# Substitutions in a minibinder against a CBS-domain protein

The target is a putative signal transduction protein with CBS domains from Haliangium ochraceum.

Target sequence: MPKVRDIMTEKVITVSPEAQVQHAVWSLSAKGISGAPVQDAEGRVVGVLSRSDLVDTEAHQLVAGDTPVSEAMTAHIWSVHPDAPASDAVLLMVEKEIHRLMVMDEERSLVGVITSMDIMKALVAGHDLRPPGRESMPLPRVSAVQGDS

Starting binder sequence: MDPNEFDKALFKLFKSFFEYFYEFMKLFGDPDSPLYEDAEQLLDLLDYAEEKIKDDDDDDPTPDIGIALRRMIRLIKKFSKSKW

Predicted starting complex, target first:
């Protein structure tokens, strides 16, 4: 069973809460990153900025580019331990309808980020992410020929 | 947890992620980009695959989810290079 640390992104790119959204978005896009932890000057993680935070679905428009990250970010921090099964991360992301979790150890240190992209890459690479004690099923395949997986 | 429930959760995660990405493309992307046709075809594929997973019907042909995942990753990378 892969653990969160086996598939997470360890090089965590963070953004400042005082940064402008337009600059944060540009930097994340240039690195192929869909979101980042927001970390203050004291090193505390105070939120998460993701591509979904850039869309005001109620107003059907983008957040203004000069908006501070602190105003656009999601202040709720969802996290998992690096030694947790990767399946715990999948289930939490589904339950909370989010695509990014902070990976934090028991001392609340930020040790990585795990994303839906990390999960996709792990599955394509052949990792079995099923919870322990279940029938082996390496990747959901919608069967065309024989049904059982 | 039931293996079928976990597989459904995985699929739900990937479909919802790509739906958010598609909305992001519409808001930030070039409206004339050829990537939209690819993205729309992929959304149709994901919708169809989701129906087959829910139905548990082995008689109907269904797309390979692994191919869809690789297409998602490639399309996201192409968009990230072309518009940011």

Every structure here, and every gain, loss or neutral effect, is a computational estimate rather than a measurement.

1. Could p.Ile76Val + p.Ser80Glu boost predicted binding to the target? Yes, it likely does. The starting binder has no reliable pose, whereas here Val76 in helix 3 rests against target Met117, and Glu80 forms a salt bridge with target Arg51. Either substitution could be responsible. This variant becomes the reference, the best design so far, on which the next is built and judged.

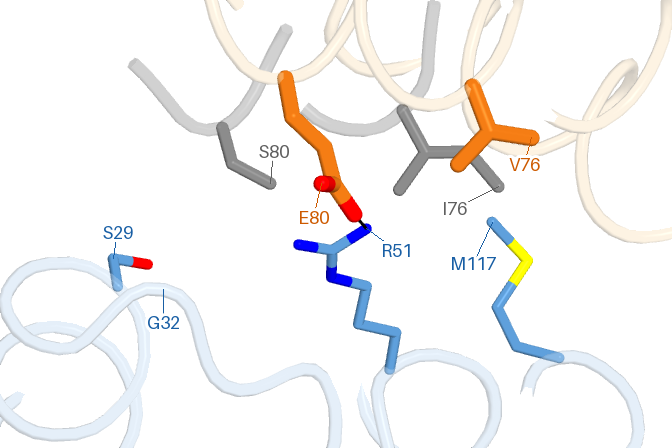
Close-up of p.Ile76Val + p.Ser80Glu with target Arg51 and Met117, showing old side chains in gray, new ones in orange and target residues in blue. Each close-up shows one of several predicted models, with close polar atoms joined by dashes; the description keeps to bonds found in a majority of the models.

2. Judge the p.Pro3Asp variant: does predicted binding drop? No, it holds steady. Pro3, in the binder's opening loop, only grazes target Arg130, while aspartate makes a salt bridge with it. Binder Lys77 also comes near target Lys121, and their like charges may offset the gain. The reference stands.

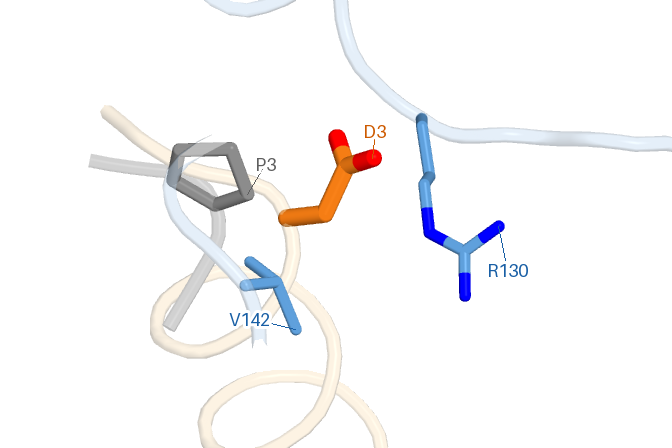
The p.Pro3Asp substitution with target Arg130 and Val142.

3. Is predicted binding enhanced by p.Phe17Tyr? No, it is essentially unaltered. Either ring at this helix 1 position lies against target His99, Ser116, Met117 and Met120, so the added hydroxyl seems tolerated without contributing. Phe17 stays.

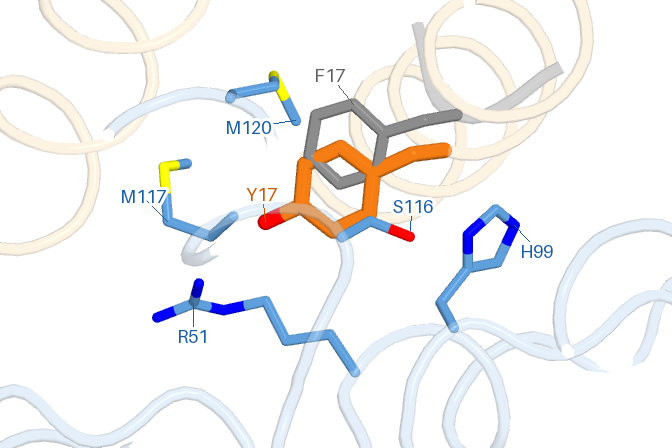
The p.Phe17Tyr substitution with target His99, Ser116, Met117 and Met120.

4. Sort p.Phe6Tyr + p.Phe24Val by prediction: stronger binder, weaker binder or no change? Weaker binder. In helix 1, Tyr6 keeps target Val90, Leu91 and Pro131 and hydrogen-bonds to the Leu129 backbone, but loses packing on Ser87, Leu129 and Arg130. Val24 still meets target Arg51, with a smaller side chain. Either could cost packing, and neither is kept.

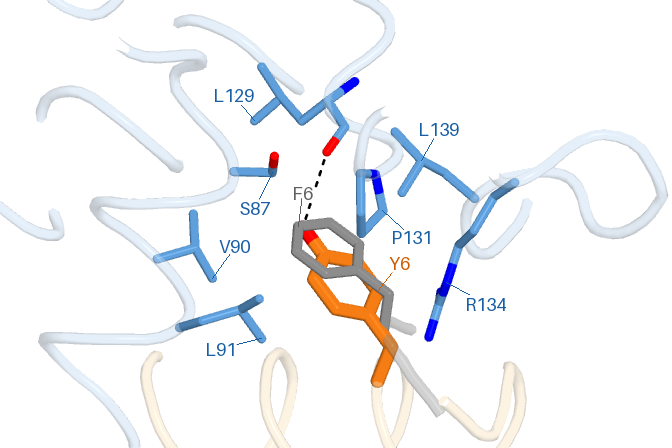
The p.Phe6Tyr substitution with target Val90, Leu91, Leu129 and Pro131.

5. Could p.Asp7Asn + p.Lys12Tyr boost predicted binding? No, it likely reduces it. In the reference, Asp7 in helix 1 pairs with target Arg130, and Lys12 leans on target Val94. The variant has no dependable pose, so its contacts cannot show which substitution is at fault. Both are dropped.

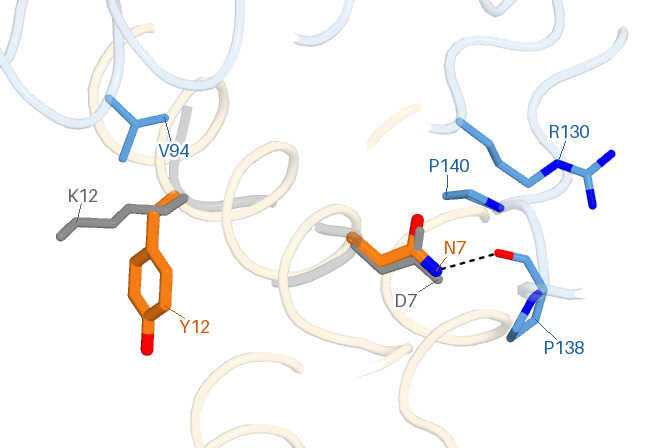
The p.Asp7Asn + p.Lys12Tyr substitutions with target Val94 and Arg130.

6. Judge p.Phe28Ile: does modelled binding drop? No, it stays about level. Phe28 in helix 1 touches target Leu62, while isoleucine finds no lasting partner. Binder Phe21 gains contact with target Arg51, which may compensate. The reference is unchanged.

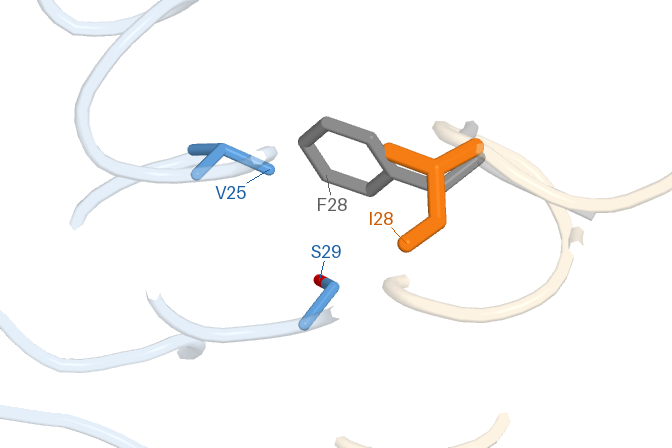
The p.Phe28Ile substitution with target Val25 and Ser29, the old binder overlaid on the new pose.

7. Is predicted binding enhanced by p.Trp84Gln? Yes, it is enhanced. The binder's last residue merely brushes target Ser29 as tryptophan and target Ala30 as glutamine. Such faint contacts do not explain the gain. This variant is the new reference.

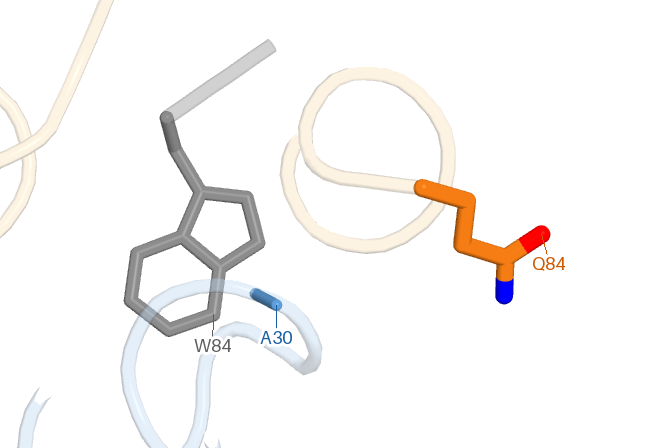
The p.Trp84Gln substitution with target Ala30, the old binder overlaid on the new pose.

8. Where does the prediction place p.Asp7Leu: stronger binder, weaker binder or no change? Stronger binder. Position 7 trades its salt bridge with target Arg130 for packing against the target loop of Pro138, Leu139 and Pro140. Binder Phe6 and Leu10 also gain contact with that loop. Covering this nonpolar stretch appears to be worth more than the charge pair, and Leu7 joins the reference.

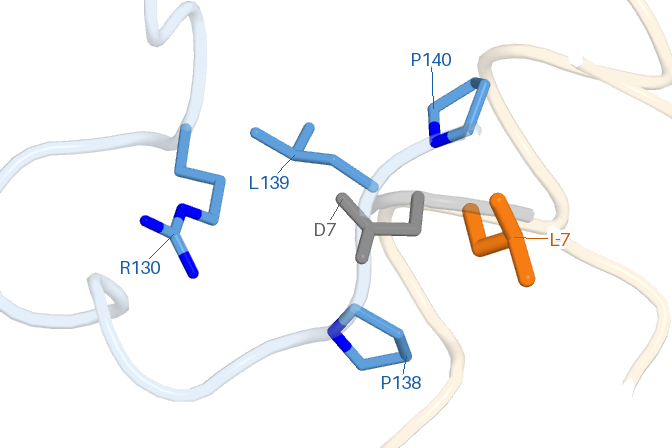
The p.Asp7Leu substitution with target Arg130, Pro138, Leu139 and Pro140.

9. Could p.Phe6Leu boost predicted binding? No, it likely reduces it sharply. Phe6 nestles among target Val90, Leu91, Leu129, Arg130, Pro131 and Leu139, whereas leucine reaches only Met137. Binder Leu7 and Leu10 also lose loop contacts. The broad ring probably fills this site in a way leucine cannot, and it is retained.

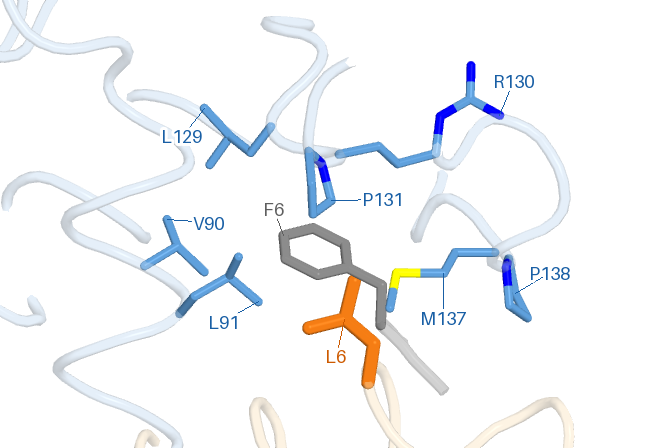
The p.Phe6Leu substitution with target Val90, Leu91, Leu129, Pro131 and Met137.

10. Judge p.Pro3Asp on the current reference: does predicted binding drop? Yes, it drops. Pro3 now skims target Met137 and Pro138. Aspartate again pairs with target Arg130, but binder Phe6 loses target Leu139, and Leu7 loses both Pro138 and Leu139. A formerly neutral substitution seems costly once there is loop packing to disturb. Pro3 remains.

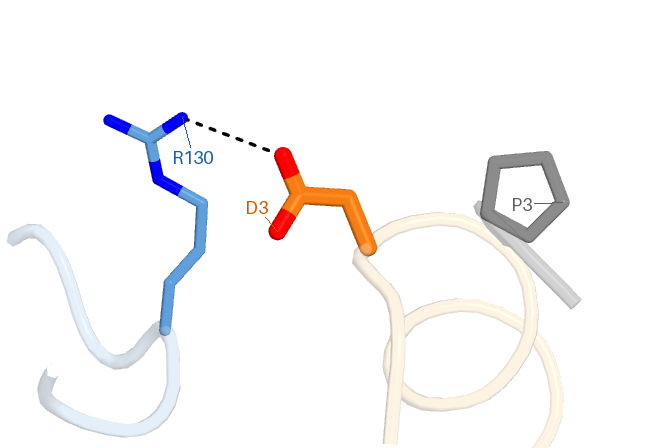
The p.Pro3Asp substitution with target Arg130, the old binder overlaid on the new pose.

11. Is modelled binding enhanced by p.Met1Gln + p.Phe17Asp + p.Phe24Glu? No, it is diminished. Gln1 gives up methionine's contacts with target Arg134 and Met137. Asp17 and Glu24 each form a salt bridge with target Arg51, and Asp17 hydrogen-bonds to target His99 and Ser116. These bonds may not repay the loss of aromatic surface, though the effects cannot be separated. None is adopted.

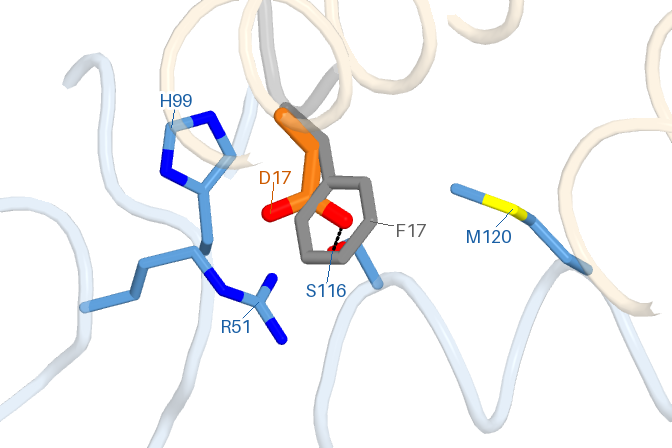
The p.Phe17Asp substitution with target Arg51, His99, Ser116 and Met120.

12. Sort p.Ala9Leu by prediction: stronger binder, weaker binder or no change? Much weaker binder. Both side chains at this helix 1 position touch target Val94, but in the variant, binder Leu7 loses target Pro138 and Leu139, and Leu10 loses Pro140. The extra bulk may wedge the helix out of place. Ala9 stays.

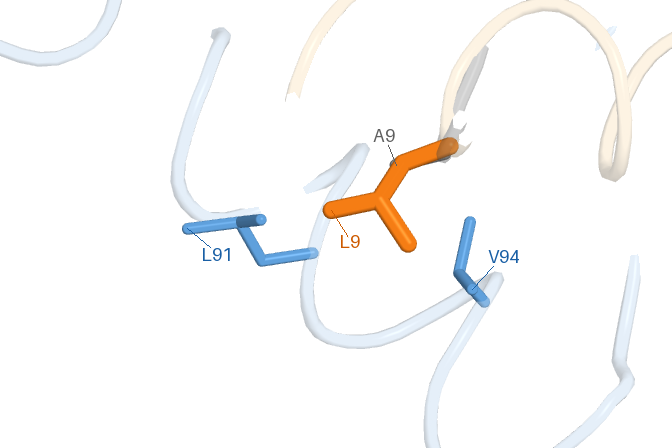
The p.Ala9Leu substitution with target Leu91 and Val94.

13. Could p.Glu80Asp boost predicted binding? No, it likely lowers it. Aspartate preserves the salt bridge with target Arg51 but loses glutamate's packing against Gly32 and Arg51. Since the charge is the same, the shorter reach is the probable cause. Glu80 is kept.

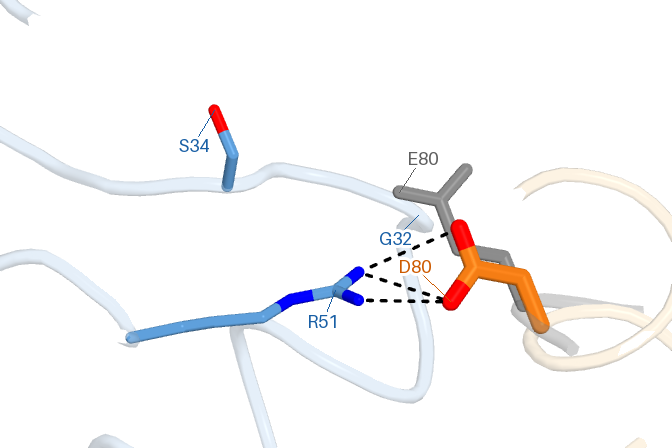
The p.Glu80Asp substitution with target Gly32 and Arg51.

14. Judge p.Glu5His + p.Tyr20His + p.Gly66Ser: does predicted binding drop? Yes, it falls. In helix 1, His5 forfeits a salt bridge with target Arg134, and His20 keeps target Ser52 but loses Thr57. Ser66 in helix 3 gains packing on target Val142, while nearby binder Thr62 loses its backbone hydrogen bond to target Arg141. No single substitution can be blamed, and the reference stands.

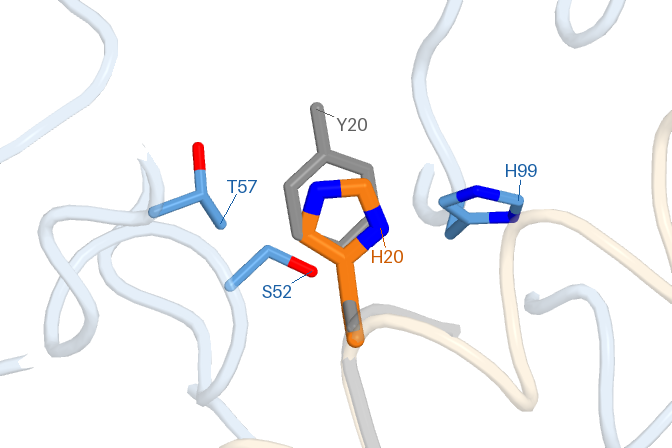
The p.Tyr20His substitution with target Ser52, Thr57 and His99.

15. Is predicted binding enhanced by p.Phe21Tyr? No, it is diminished. Phe21 in helix 1 lies against target Arg51, but tyrosine makes no stable contact. Binder Leu7 and Thr62 also release target Leu139, and the backbone bond to target Arg141 disappears. The hydroxyl may fit poorly here and unsettle the wider interface. Phe21 remains.

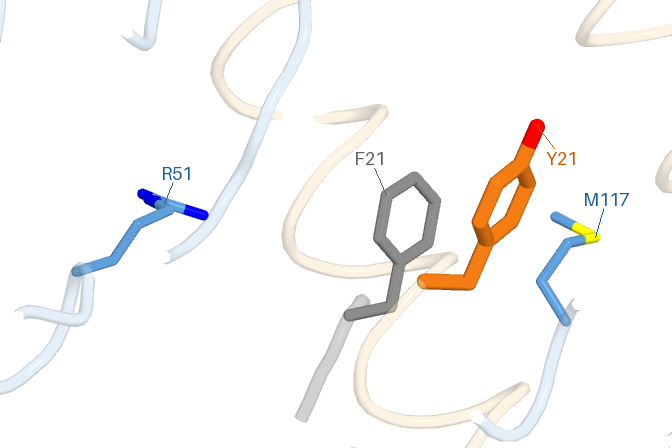
The p.Phe21Tyr substitution with target Arg51 and Met117.

16. Where does the prediction place p.Tyr20Asp + p.Leu27Val + p.Arg70Tyr: stronger binder, weaker binder or no change? Stronger binder. Asp20 leaves target Ser52 and Thr57 and just grazes His99. Val27 keeps leucine's partners, target Val55, Gln61 and Leu62. In helix 3, Tyr70 still covers target Val124 and replaces arginine's hydrogen bond to the Val142 backbone with packing on that residue. A ring plausibly suits these valines, but the credit belongs to the set, which becomes the reference.

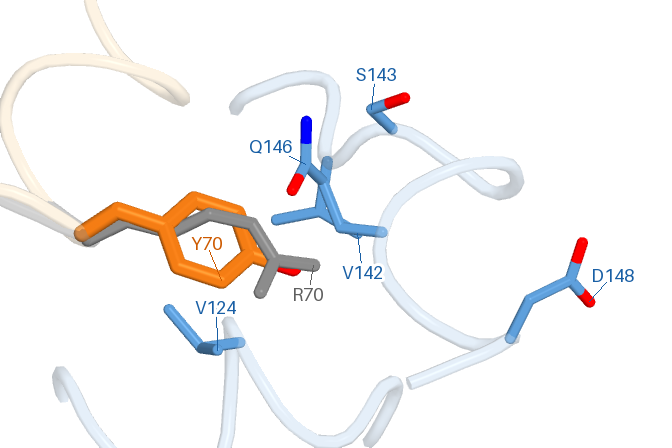
The p.Arg70Tyr substitution with target Val124 and Val142.

17. Could p.Pro34Glu + p.Glu50Asp boost predicted binding? No, it likely stays level. Both positions lie in helix 2 and have no persistent target contact before or after, which probably explains the indifference. Neither substitution is carried forward.

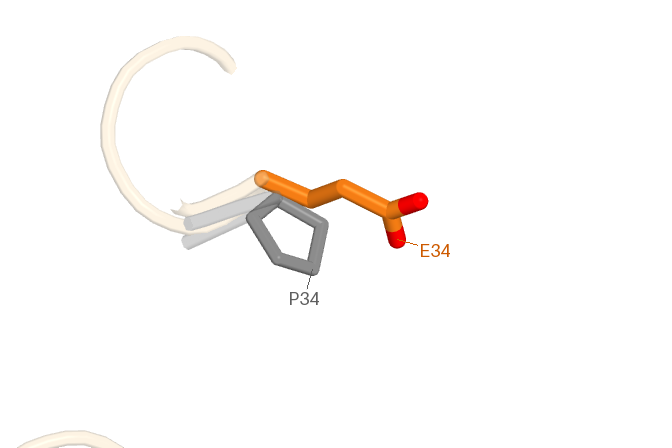
The p.Pro34Glu substitution, with no target residue close enough to draw.

18. Judge p.Glu80Pro: does modelled binding drop? Yes, steeply. Glu80 rests on target Gly32 in the reference, while proline has no steady partner. The pose shifts, and binder Phe6 and Leu7 lose contacts with the target's Pro138 to Pro140 loop. Proline lacks a backbone amide hydrogen and may distort helix 3. The variant is set aside.

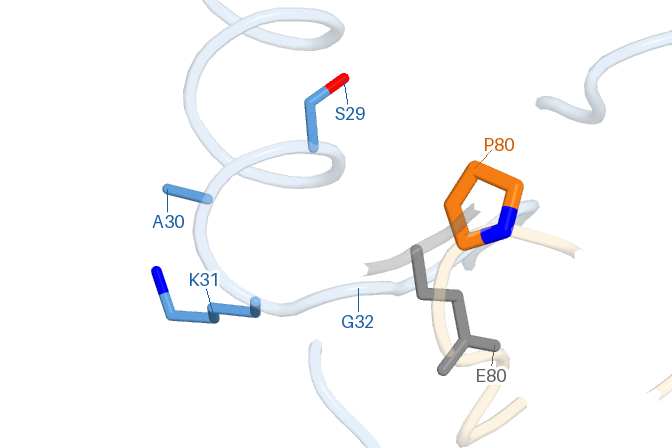
The p.Glu80Pro substitution with target Ser29, Ala30, Lys31 and Gly32.

19. Is predicted binding enhanced by p.Met72Ile? No, it is essentially unaltered. Both side chains at this helix 3 position meet target Met120, suggesting that either nonpolar shape serves. The reference keeps Met72.

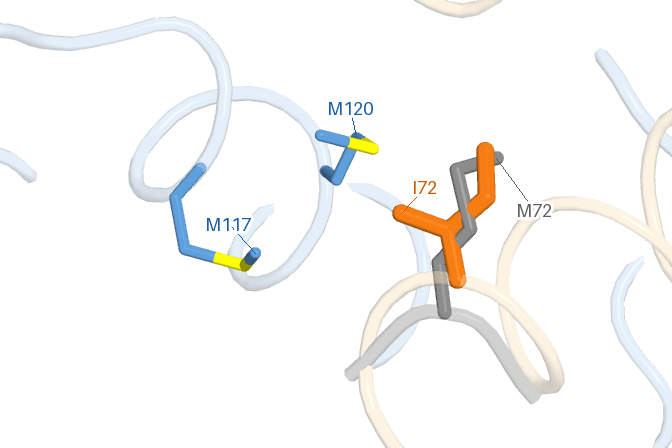
The p.Met72Ile substitution with target Met117 and Met120.

The best design overall is variant 16, which carries p.Asp7Leu + p.Tyr20Asp + p.Leu27Val + p.Arg70Tyr + p.Ile76Val + p.Ser80Glu + p.Trp84Gln. It is predicted to bind far better than the starting design, with a confidently modelled interface.

Final binder sequence: MDPNEFLKALFKLFKSFFEDFYEFMKVFGDPDSPLYEDAEQLLDLLDYAEEKIKDDDDDDPTPDIGIALYRMIRLVKKFEKSKQ

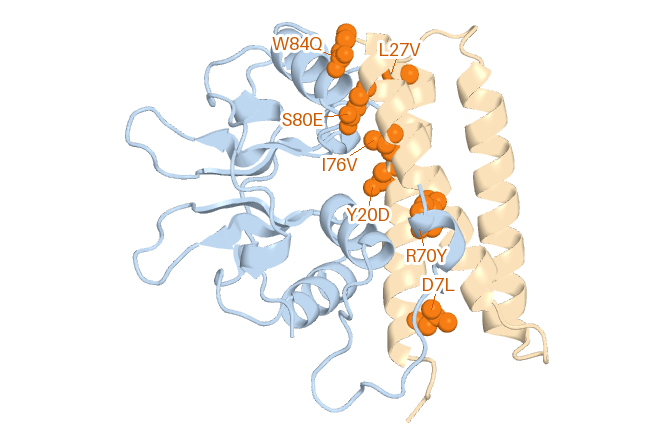
The whole final complex, with the target in pale blue, the binder in pale orange and side chains that differ from the start as orange spheres.

The predictions favor a largely nonpolar face built from binder helices 1 and 3. Near the start of helix 1, they favor phenylalanine at 6 against target Val90, Leu91 and Pro131, a small alanine at 9 against target Val94, and leucine at 7 on the target's Pro138 to Pro140 loop. Binder Leu10 and Thr62 also hold that loop, and variants that loosen it consistently fare worse.

Further along, binder Phe14, Phe17, Leu69, Met72, Ile73 and Val76 cover the target helix running from Ser116 to Val124, and Tyr70 reaches target Val124 and Val142. Tyrosine is tolerated at 17 and isoleucine at 72. The predictions prefer phenylalanine at 21, beside target Arg51, and glutamate at 80, beside target Gly32. They argue against added bulk at 9, leucine at 6, tyrosine at 21, aspartate or proline at 80, and salt bridges gained at the expense of nonpolar packing.